# Antibody Fv variants against a DUF2795 domain-containing protein

The target is a DUF2795 domain-containing protein from Burkholderiaceae: MTASDIPGESIDLQIADLLSEVKFPTNKDALVDAAREAGASNEVLAMLDSMPEQDYVDIESVTRLIGGNYGPGLGI

The starting antibody Fv, each chain numbered sequentially from its first residue: VH: QVQLQESGPGLVAPSQSLSITCTVSGFKLTRFNINWVRQPPGKGLEWLGMILKDGDTSYNSALKSRLSISKDNSKSQVFLKMNSLHTDDTARYYCARELLKILTYWGQGTTLTVSS VL: DIVLTQSPASLSASVGETVTITCRASGNIGDNLAWYQQKQGKSPQLLVYSVYKFLDGVPSRFSGSGSGTQYSLKINSLQPEDFGSYYCQHYENNRFTFGGGTKLEIK

Predicted complex (target, then binder):
Amino acid sequence: MTASDIPGESIDLQIADLLSEVKFPTNKDALVDAAREAGASNEVLAMLDSMPEQDYVDIESVTRLIGGNYGPGLGI
Amino acid sequence: QVQLQESGPGLVAPSQSLSITCTVSGFKLTRFNINWVRQPPGKGLEWLGMILKDGDTSYNSALKSRLSISKDNSKSQVFLKMNSLHTDDTARYYCARELLKILTYWGQGTTLTVSS
Amino acid sequence: DIVLTQSPASLSASVGETVTITCRASGNIGDNLAWYQQKQGKSPQLLVYSVYKFLDGVPSRFSGSGSGTQYSLKINSLQPEDFGSYYCQHYENNRFTFGGGTKLEIK
Repeated sequence: MTASDIPGESIDLQIADLLSEVKFPTNKDALVDAAREAGASNEVLAMLDSMPEQDYVDIESVTRLIGGNYGPGLGI
Repeated sequence: QVQLQESGPGLVAPSQSLSITCTVSGFKLTRFNINWVRQPPGKGLEWLGMILKDGDTSYNSALKSRLSISKDNSKSQVFLKMNSLHTDDTARYYCARELLKILTYWGQGTTLTVSS
Repeated sequence: DIVLTQSPASLSASVGETVTITCRASGNIGDNLAWYQQKQGKSPQLLVYSVYKFLDGVPSRFSGSGSGTQYSLKINSLQPEDFGSYYCQHYENNRFTFGGGTKLEIK
């Protein structure tokens, strides 16, 4: 079937894909650098750079801050 | 573009062994875990096992004695082997790429029929 | 290990109806639950992850809910393309578990 039958990745999944080679724990600057090396857009780089300065212990700690595409039942 | 494609023998006799190959493109096997899932005709999904990006494996405990998953990173291929086949192993076999503990990309699957 | 029990196993509904599919976990799984859609003759496709998150392009008529051990996928105003099978999934300790599935058929 065509690609139009497959939902696209949300921004948090795209970021997780870009950061697939990152070793955790790490920090924000290392995440931004890794995303840049992986070819991230300026929009993605800005999202990562806006995150708090803290240690990130796993990829989920990053994607939780970025958020995802929430359904209508959540009221975000 | 991320793609996974399974290829296998189609029809196999009972007591023989299964070998299915998952060929991937658009990503490196050193970056992502690959999972195997099967689906008997008219039934649900059953997870078989995975090979992690570092090469470690994890298997469905009920099938572990008969399963082996390996890969060749340079050829972008993942291999599923299953020994001692019986007719209950008739199913469509899928490989899928894992991200964030979920299976985001799936192959089209390949059908295995175990019959005399 | 966690067991996922889906209900109903099979459901007939008309276009335009609203349906709810449930997934019950044998223990607390938090937000570690995903939903997959499988149309007849096709591979499964991820629809919902982390209970509430959707892939881009998933119609707004889908909503996910639940916590602890009880989880639901609700489809408002069913469309013809929504018919097929739905599976919940949990991950723990390098193992994936699928529910038994719910087949949604056109009435």

All the structures and binding effects described here were computed; none was measured in a laboratory.

## 1. Heavy-chain Arg97, Lys101 and Tyr105

This variant put asparagine in place of Arg97, histidine in place of Lys101 and leucine in place of Tyr105, all in the third heavy-chain loop (CDR-H3). Arg97 formed salt bridges with target Glu9 and Asp17, while Lys101 and Tyr105 made only slight contact with Glu60 and Glu9.

The variant was predicted to bind worse than the starting design, which stayed the baseline. The model could not place the new side chains reliably. Asparagine carries no charge, so the loss of Arg97's salt bridges is a likely contributor, though three mutations came together.

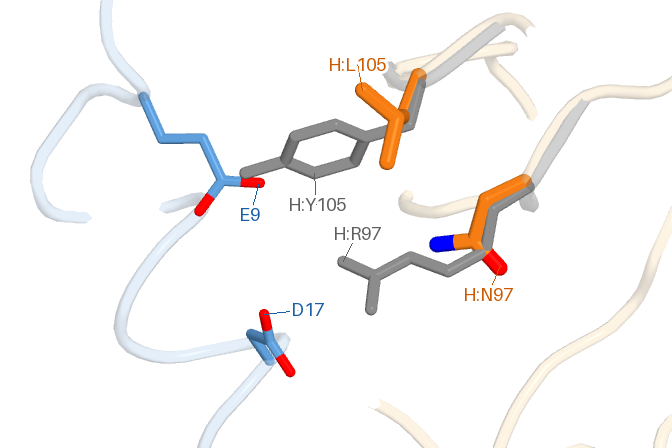
Heavy-chain Arg97 to asparagine and Tyr105 to leucine, laid onto the earlier design's pose, with old side chains in gray, new ones in orange, and target Glu9 and Asp17 in blue. Dashes in these pictures mark polar contacts in a single prediction; the discussion ignores those that don't recur across predictions.

## 2. Heavy-chain Arg97, light-chain Tyr49 and Phe54

Here threonine stood in place of heavy-chain Arg97, histidine in place of light-chain Tyr49 and alanine in place of light-chain Phe54. Arg97 bridged Glu9 and Asp17. Tyr49, a framework residue, hydrogen-bonded to target Ser10 and Asp12 and packed against Asp12 and Leu13. Phe54, in CDR-L2, paired backbone to backbone with Asn69 and packed on Gly71.

These mutations were expected to hurt binding, and the baseline was unchanged. No dependable placement emerged for the new residues. Threonine, like asparagine, cannot supply arginine's charge, but the variant doesn't separate that loss from the two light-chain changes.

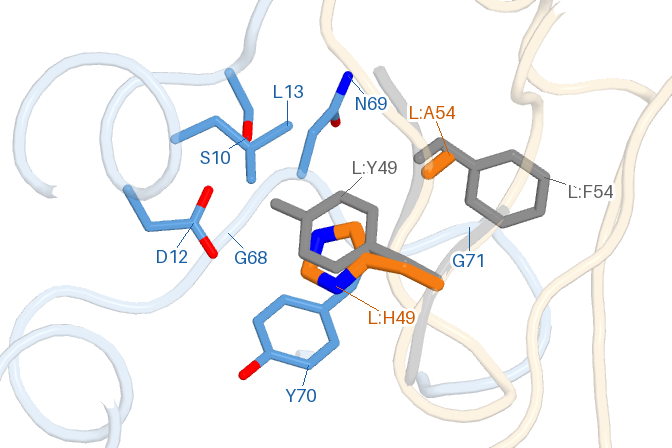
Light-chain Tyr49 to histidine and Phe54 to alanine, laid onto the earlier design's pose, with target residues including Ser10, Asp12, Leu13 and Asn69.

## 3. Heavy-chain Leu99, light-chain Tyr52 and Phe54

This variant carried asparagine in place of heavy-chain Leu99, arginine in place of light-chain Tyr52 and tyrosine in place of light-chain Phe54. Leu99, in CDR-H3, packed on target Leu13, Ala16 and Asp17. Tyr52 paired with Gly71 through the backbone and packed on Leu74. Phe54 still had its Asn69 backbone pairing and Gly71 packing.

It was predicted to bind better and became the new baseline. Asn99 hydrogen-bonded to Asp17 and to the backbone of Leu13. Tyr54 kept the Asn69 pairing and packed on Asn69, Tyr70 and Gly71, while Arg52 only grazed Asn69 and Tyr70. Light-chain Ser60 also gained packing on Pro72. One plausible reason is that a polar side chain at 99 can hydrogen-bond to Asp17, as leucine cannot.

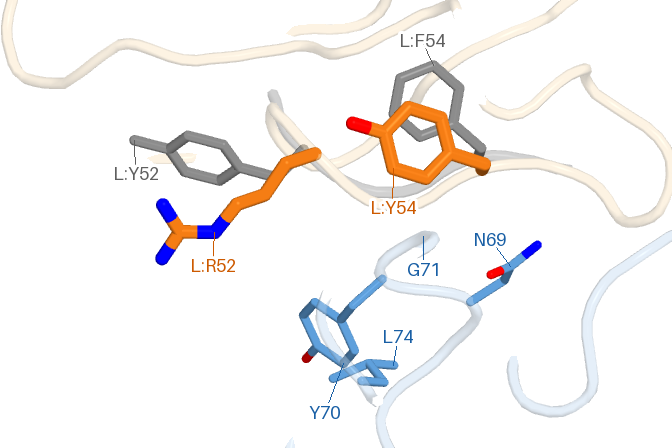
Light-chain Phe54 to tyrosine and Tyr52 to arginine, with target Asn69, Tyr70, Gly71 and Leu74.

## 4. Heavy-chain Arg31 and Phe32, light-chain Asp56

On that baseline, asparagine went in place of heavy-chain Arg31, tyrosine in place of heavy-chain Phe32 and threonine in place of light-chain Asp56. In CDR-H1, Arg31 hydrogen-bonded to target Ser20, packed on Ser20 and Glu21, and formed a salt bridge with Glu21; Phe32 packed on Asp17 and Ser20. Asp56, in CDR-L2, paired with Gly8 through the backbone and packed on Gly8 and Ser10.

The variant was expected to be a much stronger binder, and it became the baseline. Asn31 kept the packing, and heavy-chain Lys28 took up a salt bridge with Glu21. Tyr32 hydrogen-bonded to Asp17. Thr56 kept the Gly8 pairing and added a side-chain hydrogen bond to the backbone of Glu9. Some contacts were lost, including heavy-chain Lys53's hydrogen bond to the backbone of Ser20. Removing a negative charge close to Glu9 may have helped, but no mutation was tested alone.

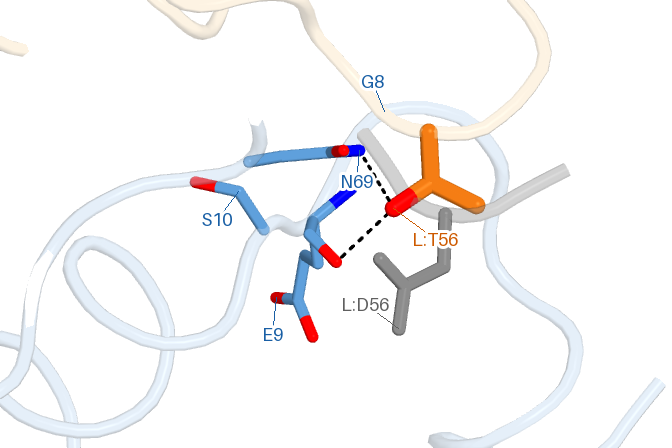
Light-chain Asp56 to threonine, with target Gly8, Glu9, Ser10 and Asn69.

## 5. Heavy-chain Asn99 and light-chain Tyr49

Next came methionine in place of heavy-chain Asn99 and threonine in place of light-chain Tyr49. Asn99 hydrogen-bonded to Asp17 and the backbone of Leu13, and also packed on Leu13. Tyr49 hydrogen-bonded to Ser10 and Asp12 and packed on Asp12 and Leu13.

The pair was predicted to bind much worse, so the baseline stood. Neither new side chain could be placed with confidence. Methionine is a poor substitute for asparagine's hydrogen bonding, which may be part of the answer; the share owed to Tyr49 is unknown.

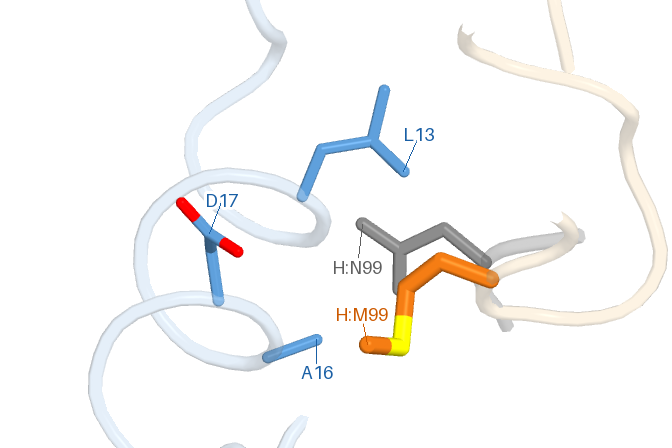
Heavy-chain Asn99 to methionine, with target Leu13, Ala16 and Asp17.

## 6. Heavy-chain Asn99 and light-chain Tyr54

This variant returned two positions to their starting residues: leucine in place of heavy-chain Asn99 and phenylalanine in place of light-chain Tyr54. Asn99 held its hydrogen bonds to Asp17 and the Leu13 backbone. Tyr54 was modelled here with only a slight touch on Ser10.

It was expected to be a weaker binder, and the baseline was kept. Leu99 packed on Leu13, Ala16 and Asp17 but gave up both hydrogen bonds, while Phe54 touched Ser10 as lightly as before. The binder's pose also shifted, and heavy-chain Lys53 hydrogen-bonded to the backbone of Ser20. The extra packing probably did not make up for the lost polar contacts.

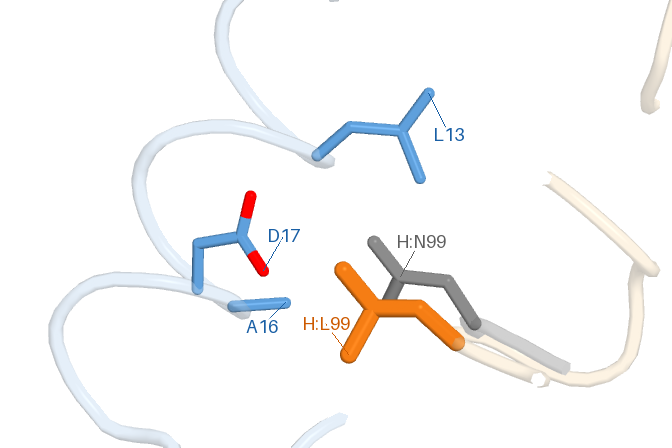
Heavy-chain Asn99 to leucine, with target Leu13, Ala16 and Asp17.

## 7. Heavy-chain Asn31 and Asn99, light-chain Tyr54

Arginine in place of heavy-chain Asn31 was combined with leucine in place of heavy-chain Asn99 and leucine in place of light-chain Tyr54. Asn31 packed on Ser20 and Glu21; Asn99 and Tyr54 had the contacts described in the previous variant.

Binding was predicted to be much worse, leaving the baseline in place. Arg31 formed a salt bridge with Glu21, but the one from Lys28 disappeared. Leu99 again exchanged hydrogen bonds for packing, Leu54 barely met Ser10, and the pose shifted. At position 31, one salt bridge seems simply to have replaced another.

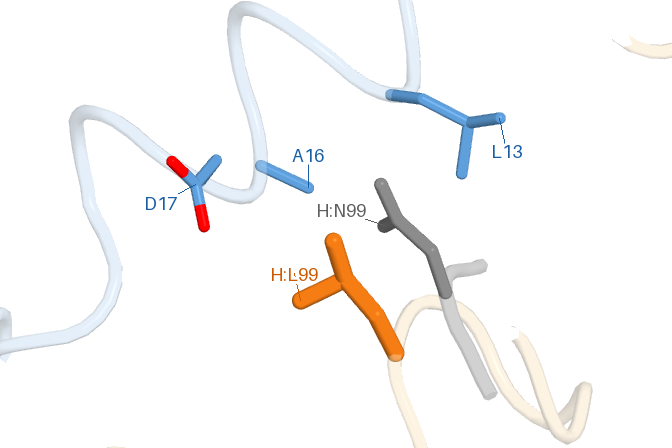
Heavy-chain Asn99 to leucine, in the variant that also changed Asn31 and Tyr54, with target Leu13, Ala16 and Asp17.

## 8. Heavy-chain Ile102 and Tyr105

Two conservative CDR-H3 mutations came next: leucine in place of Ile102 and phenylalanine in place of Tyr105. Ile102 lightly touched target Leu13, and Tyr105 lightly touched Glu9.

The variant was predicted to bind better and became the baseline. Both new residues kept the same slight contacts, and light-chain Tyr54 gained packing on Gly71. These small changes do not really explain the improvement.

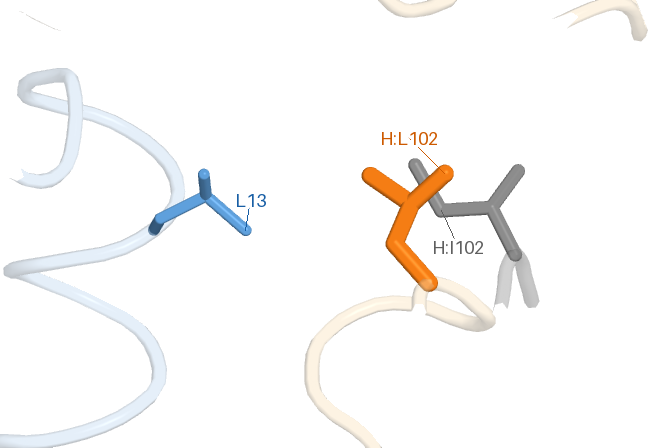
Heavy-chain Ile102 to leucine, with target Leu13.

## 9. Heavy-chain Asn31, light-chain Lys53 and Leu55

Glutamine replaced heavy-chain Asn31, leucine went in place of light-chain Lys53 and isoleucine in place of light-chain Leu55. Asn31 packed on Ser20 and Glu21. Lys53 formed a salt bridge with Asp12 and packed on Tyr70; Leu55 packed on Pro7 and Gly8.

These mutations were expected to hurt, and the baseline remained. Gln31 kept its packing and gained a hydrogen bond to Ser20, yet Leu53 had no steady contact and Ile55 only grazed Gly8 and Leu13. The pose shifted, and Tyr54 lost its Asn69 backbone pairing and its packing on Tyr70 and Gly71. Leucine has no charge to pair with Asp12, a likely part of the cost.

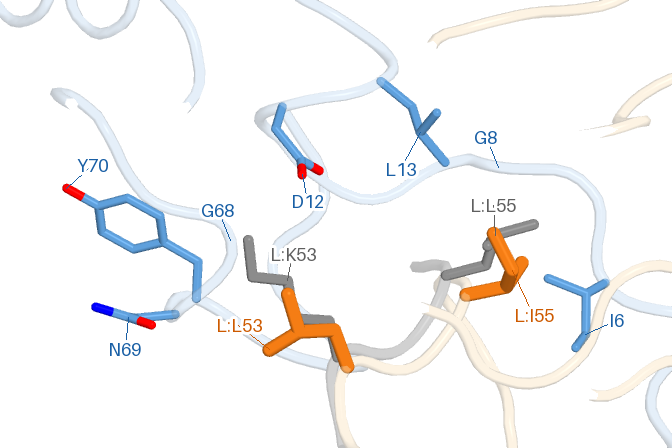
Light-chain Lys53 to leucine and Leu55 to isoleucine, with target residues including Gly8, Asp12, Leu13 and Tyr70.

## 10. Heavy-chain Leu100 and light-chain Arg52

Proline was placed in place of heavy-chain Leu100 and aspartate in place of light-chain Arg52. Leu100, in CDR-H3, packed on target Asp12, Leu13, Ala16, Ile59 and Thr63. Arg52 made slight contact with Asn69, Tyr70 and Gly71.

The variant was predicted to bind much worse, and the baseline held. The model offered no trustworthy position for either residue. Proline is smaller than leucine and probably fills that largely nonpolar contact less well, though Arg52 changed too.

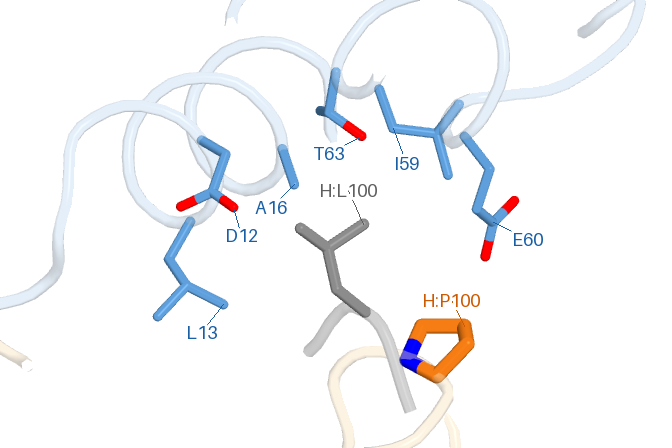
Heavy-chain Leu100 to proline, laid onto the earlier design's pose, with target residues including Leu13, Ala16, Ile59 and Thr63.

## 11. Heavy-chain Asn31 and Tyr32

Both mutations sat in CDR-H1: arginine in place of Asn31 and histidine in place of Tyr32. Asn31 packed on Ser20 and Glu21, while Tyr32 hydrogen-bonded to Asp17 and packed on Ser20.

This was expected to be a weaker binder, so the baseline did not change. Arg31 gained a salt bridge with Glu21 as Lys28 lost its own. His32 kept the Asp17 hydrogen bond but not the Ser20 packing, and Asn99 lost its hydrogen bond to Asp17. Lys53 did gain one to the backbone of Ser20. Histidine's smaller ring may account for the lost packing.

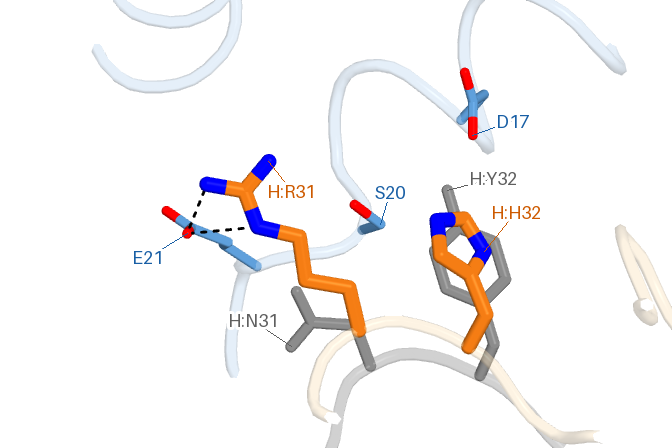
Heavy-chain Asn31 to arginine and Tyr32 to histidine, with target Asp17, Ser20 and Glu21.

## 12. Heavy-chain Leu100, Thr104 and Phe105

Threonine in place of Leu100 was joined by valine in place of Thr104 and valine in place of Phe105. Leu100 packed on Asp12, Leu13, Ala16, Ile59 and Thr63; Thr104 packed on Leu13, and Phe105 slightly touched Glu9.

The variant was predicted to bind much worse, and the baseline was retained. None of the three replacements had a reliable modelled position. Threonine is smaller and more polar than leucine, which likely suits the Leu13 and Ile59 surface poorly.

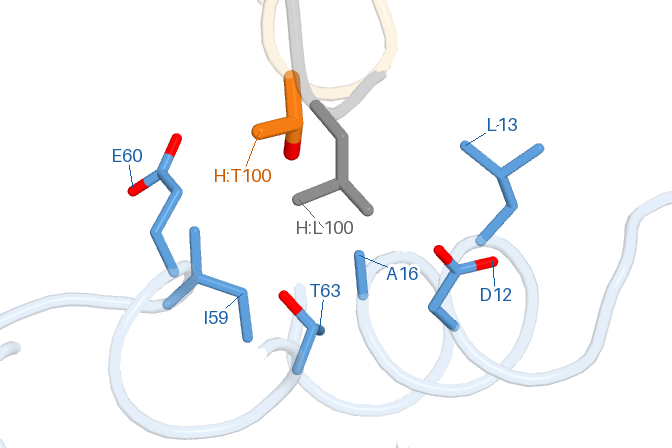
Heavy-chain Leu100 to threonine, laid onto the earlier design's pose, with target residues including Leu13, Ala16, Ile59 and Thr63.

## 13. Heavy-chain Asn99, light-chain Tyr54 and Thr56

Leucine took the place of both heavy-chain Asn99 and light-chain Tyr54, with aspartate in place of light-chain Thr56. Asn99 hydrogen-bonded to Glu9, Asp17 and the backbone of Leu13. Tyr54 bonded to Asn69 through its backbone and packed on Tyr70, Gly71 and Pro72. Thr56 paired with Gly8 through the backbone and hydrogen-bonded to Asn69 and the backbone of Glu9.

Together they were expected to hurt binding, and the baseline stayed. Leu99 kept only packing, Leu54 lost the listed Tyr54 contacts and made a backbone hydrogen bond to Ser10, and Asp56 kept the Gly8 pairing but lost its other hydrogen bonds. Asp56 also packed on Glu9, where two negative charges would probably repel.

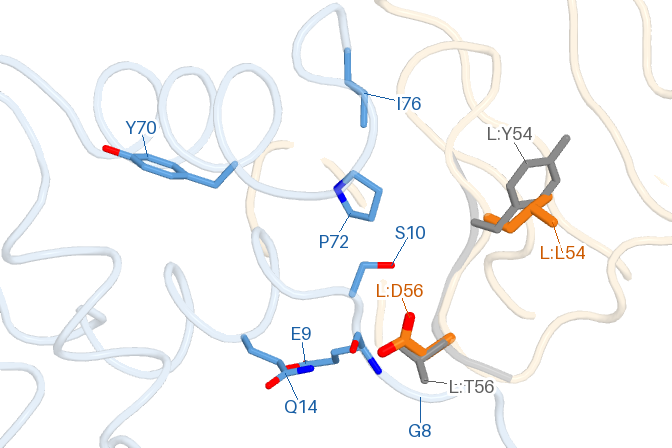
Light-chain Thr56 to aspartate and Tyr54 to leucine, with target residues including Gly8, Glu9, Ser10 and Tyr70.

## 14. Heavy-chain Arg97 and Thr104, light-chain Tyr54

Serine was put in place of heavy-chain Arg97 and heavy-chain Thr104, and asparagine in place of light-chain Tyr54. Arg97 formed a salt bridge with Asp17, Thr104 packed on Leu13, and Tyr54 held its Asn69 backbone bonds and its packing on Tyr70, Gly71 and Pro72.

The variant was predicted to bind much worse, and the baseline was unaffected. The replacements could not be positioned confidently. Serine cannot replace arginine's charge opposite Asp17, a probable but not isolated cause.

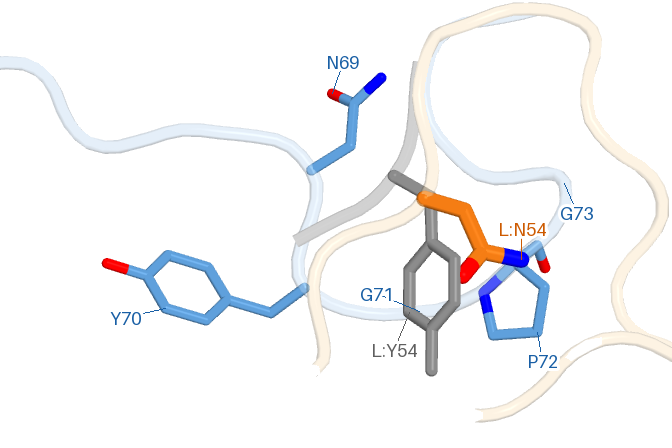
Light-chain Tyr54 to asparagine, laid onto the earlier design's pose, with target residues including Asn69, Tyr70, Gly71 and Pro72.

## 15. Heavy-chain Tyr32, Leu100 and Thr104

This variant had histidine in place of Tyr32, glutamine in place of Leu100 and methionine in place of Thr104. Tyr32 hydrogen-bonded to Asp17 and packed on Ser20. Leu100 packed on Asp12, Leu13, Ala16, Ile59 and Thr63, and Thr104 packed on Leu13.

It was expected to be a much weaker binder, so the baseline stood. Again, the new side chains had no dependable pose. Glutamine's polar end is probably a poor match for the nonpolar part of Leu100's site, but the other two mutations may also have contributed.

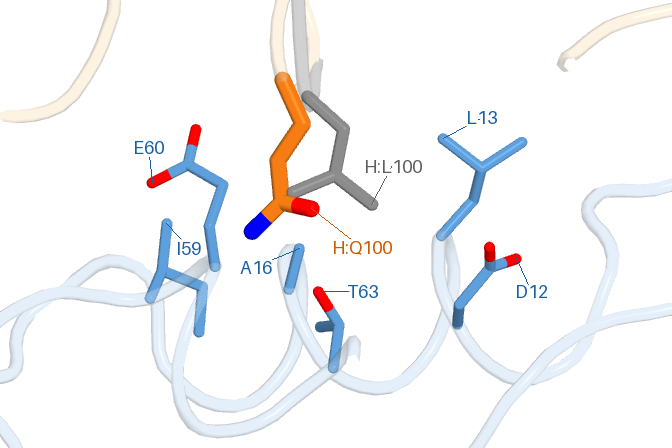
Heavy-chain Leu100 to glutamine, laid onto the earlier design's pose, with target residues including Leu13, Ala16, Ile59 and Thr63.

## The best design

The best design was the eighth variant, predicted to bind much better than the starting antibody. It carried heavy-chain Asn31, Tyr32, Asn99, Leu102 and Phe105, and light-chain Arg52, Tyr54 and Thr56. Its modelled interface is only moderately confident.

The best design's sequence: VH: QVQLQESGPGLVAPSQSLSITCTVSGFKLTNYNINWVRQPPGKGLEWLGMILKDGDTSYNSALKSRLSISKDNSKSQVFLKMNSLHTDDTARYYCARENLKLLTFWGQGTTLTVSS VL: DIVLTQSPASLSASVGETVTITCRASGNIGDNLAWYQQKQGKSPQLLVYSVRKYLTGVPSRFSGSGSGTQYSLKINSLQPEDFGSYYCQHYENNRFTFGGGTKLEIK

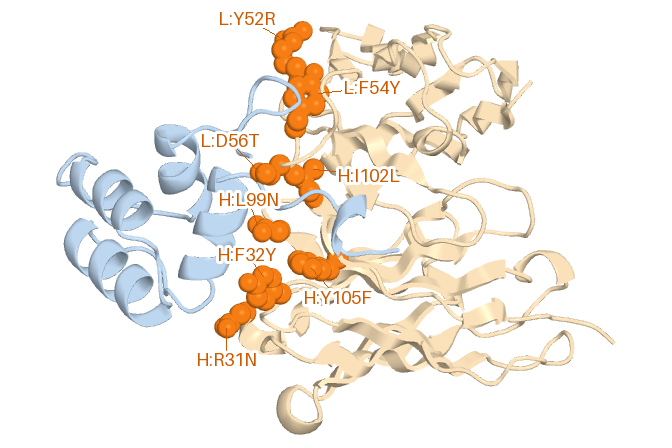
The whole final complex, with the target in pale blue, the binder in pale orange, and side chains that differ from the start as orange spheres.

## What this target wants from a binder

The predictions favor a nonpolar anchor surrounded by polar and positively charged contacts. Heavy-chain Leu100 is the anchor, set against Leu13, Ala16, Ile59 and Thr63. Proline, threonine and glutamine there all came in variants predicted to be much worse, though never alone.

The target's acidic residues favor positive charge at particular places: heavy-chain Arg97 facing Asp17, heavy-chain Lys28 facing Glu21 and light-chain Lys53 facing Asp12. Every uncharged replacement tried at Arg97 or light-chain Lys53 came in a losing variant. More charge is not automatically better, however: restoring arginine at heavy-chain 31 cost Lys28 its salt bridge both times.

At heavy-chain 99, a small polar side chain that can hydrogen-bond, such as asparagine, looks preferable to leucine or methionine. Tyrosine is favored at heavy-chain 32 and at light-chain 49 and 54, where it combines aromatic packing with polarity. Threonine at light-chain 56 seems a better choice than aspartate, whose negative charge sits near Glu9. Light-chain Leu55 adds packing on Pro7 and Gly8.

The predictions therefore advise against shrinking or polarizing Leu100, removing the charge of Arg97, or adding acidic side chains near Glu9. Since every variant combined mutations, these are well-supported patterns at best, not isolated effects. The evidence is thinnest for heavy-chain Thr104, always changed alongside Leu100 or Arg97, and for light-chain Arg52.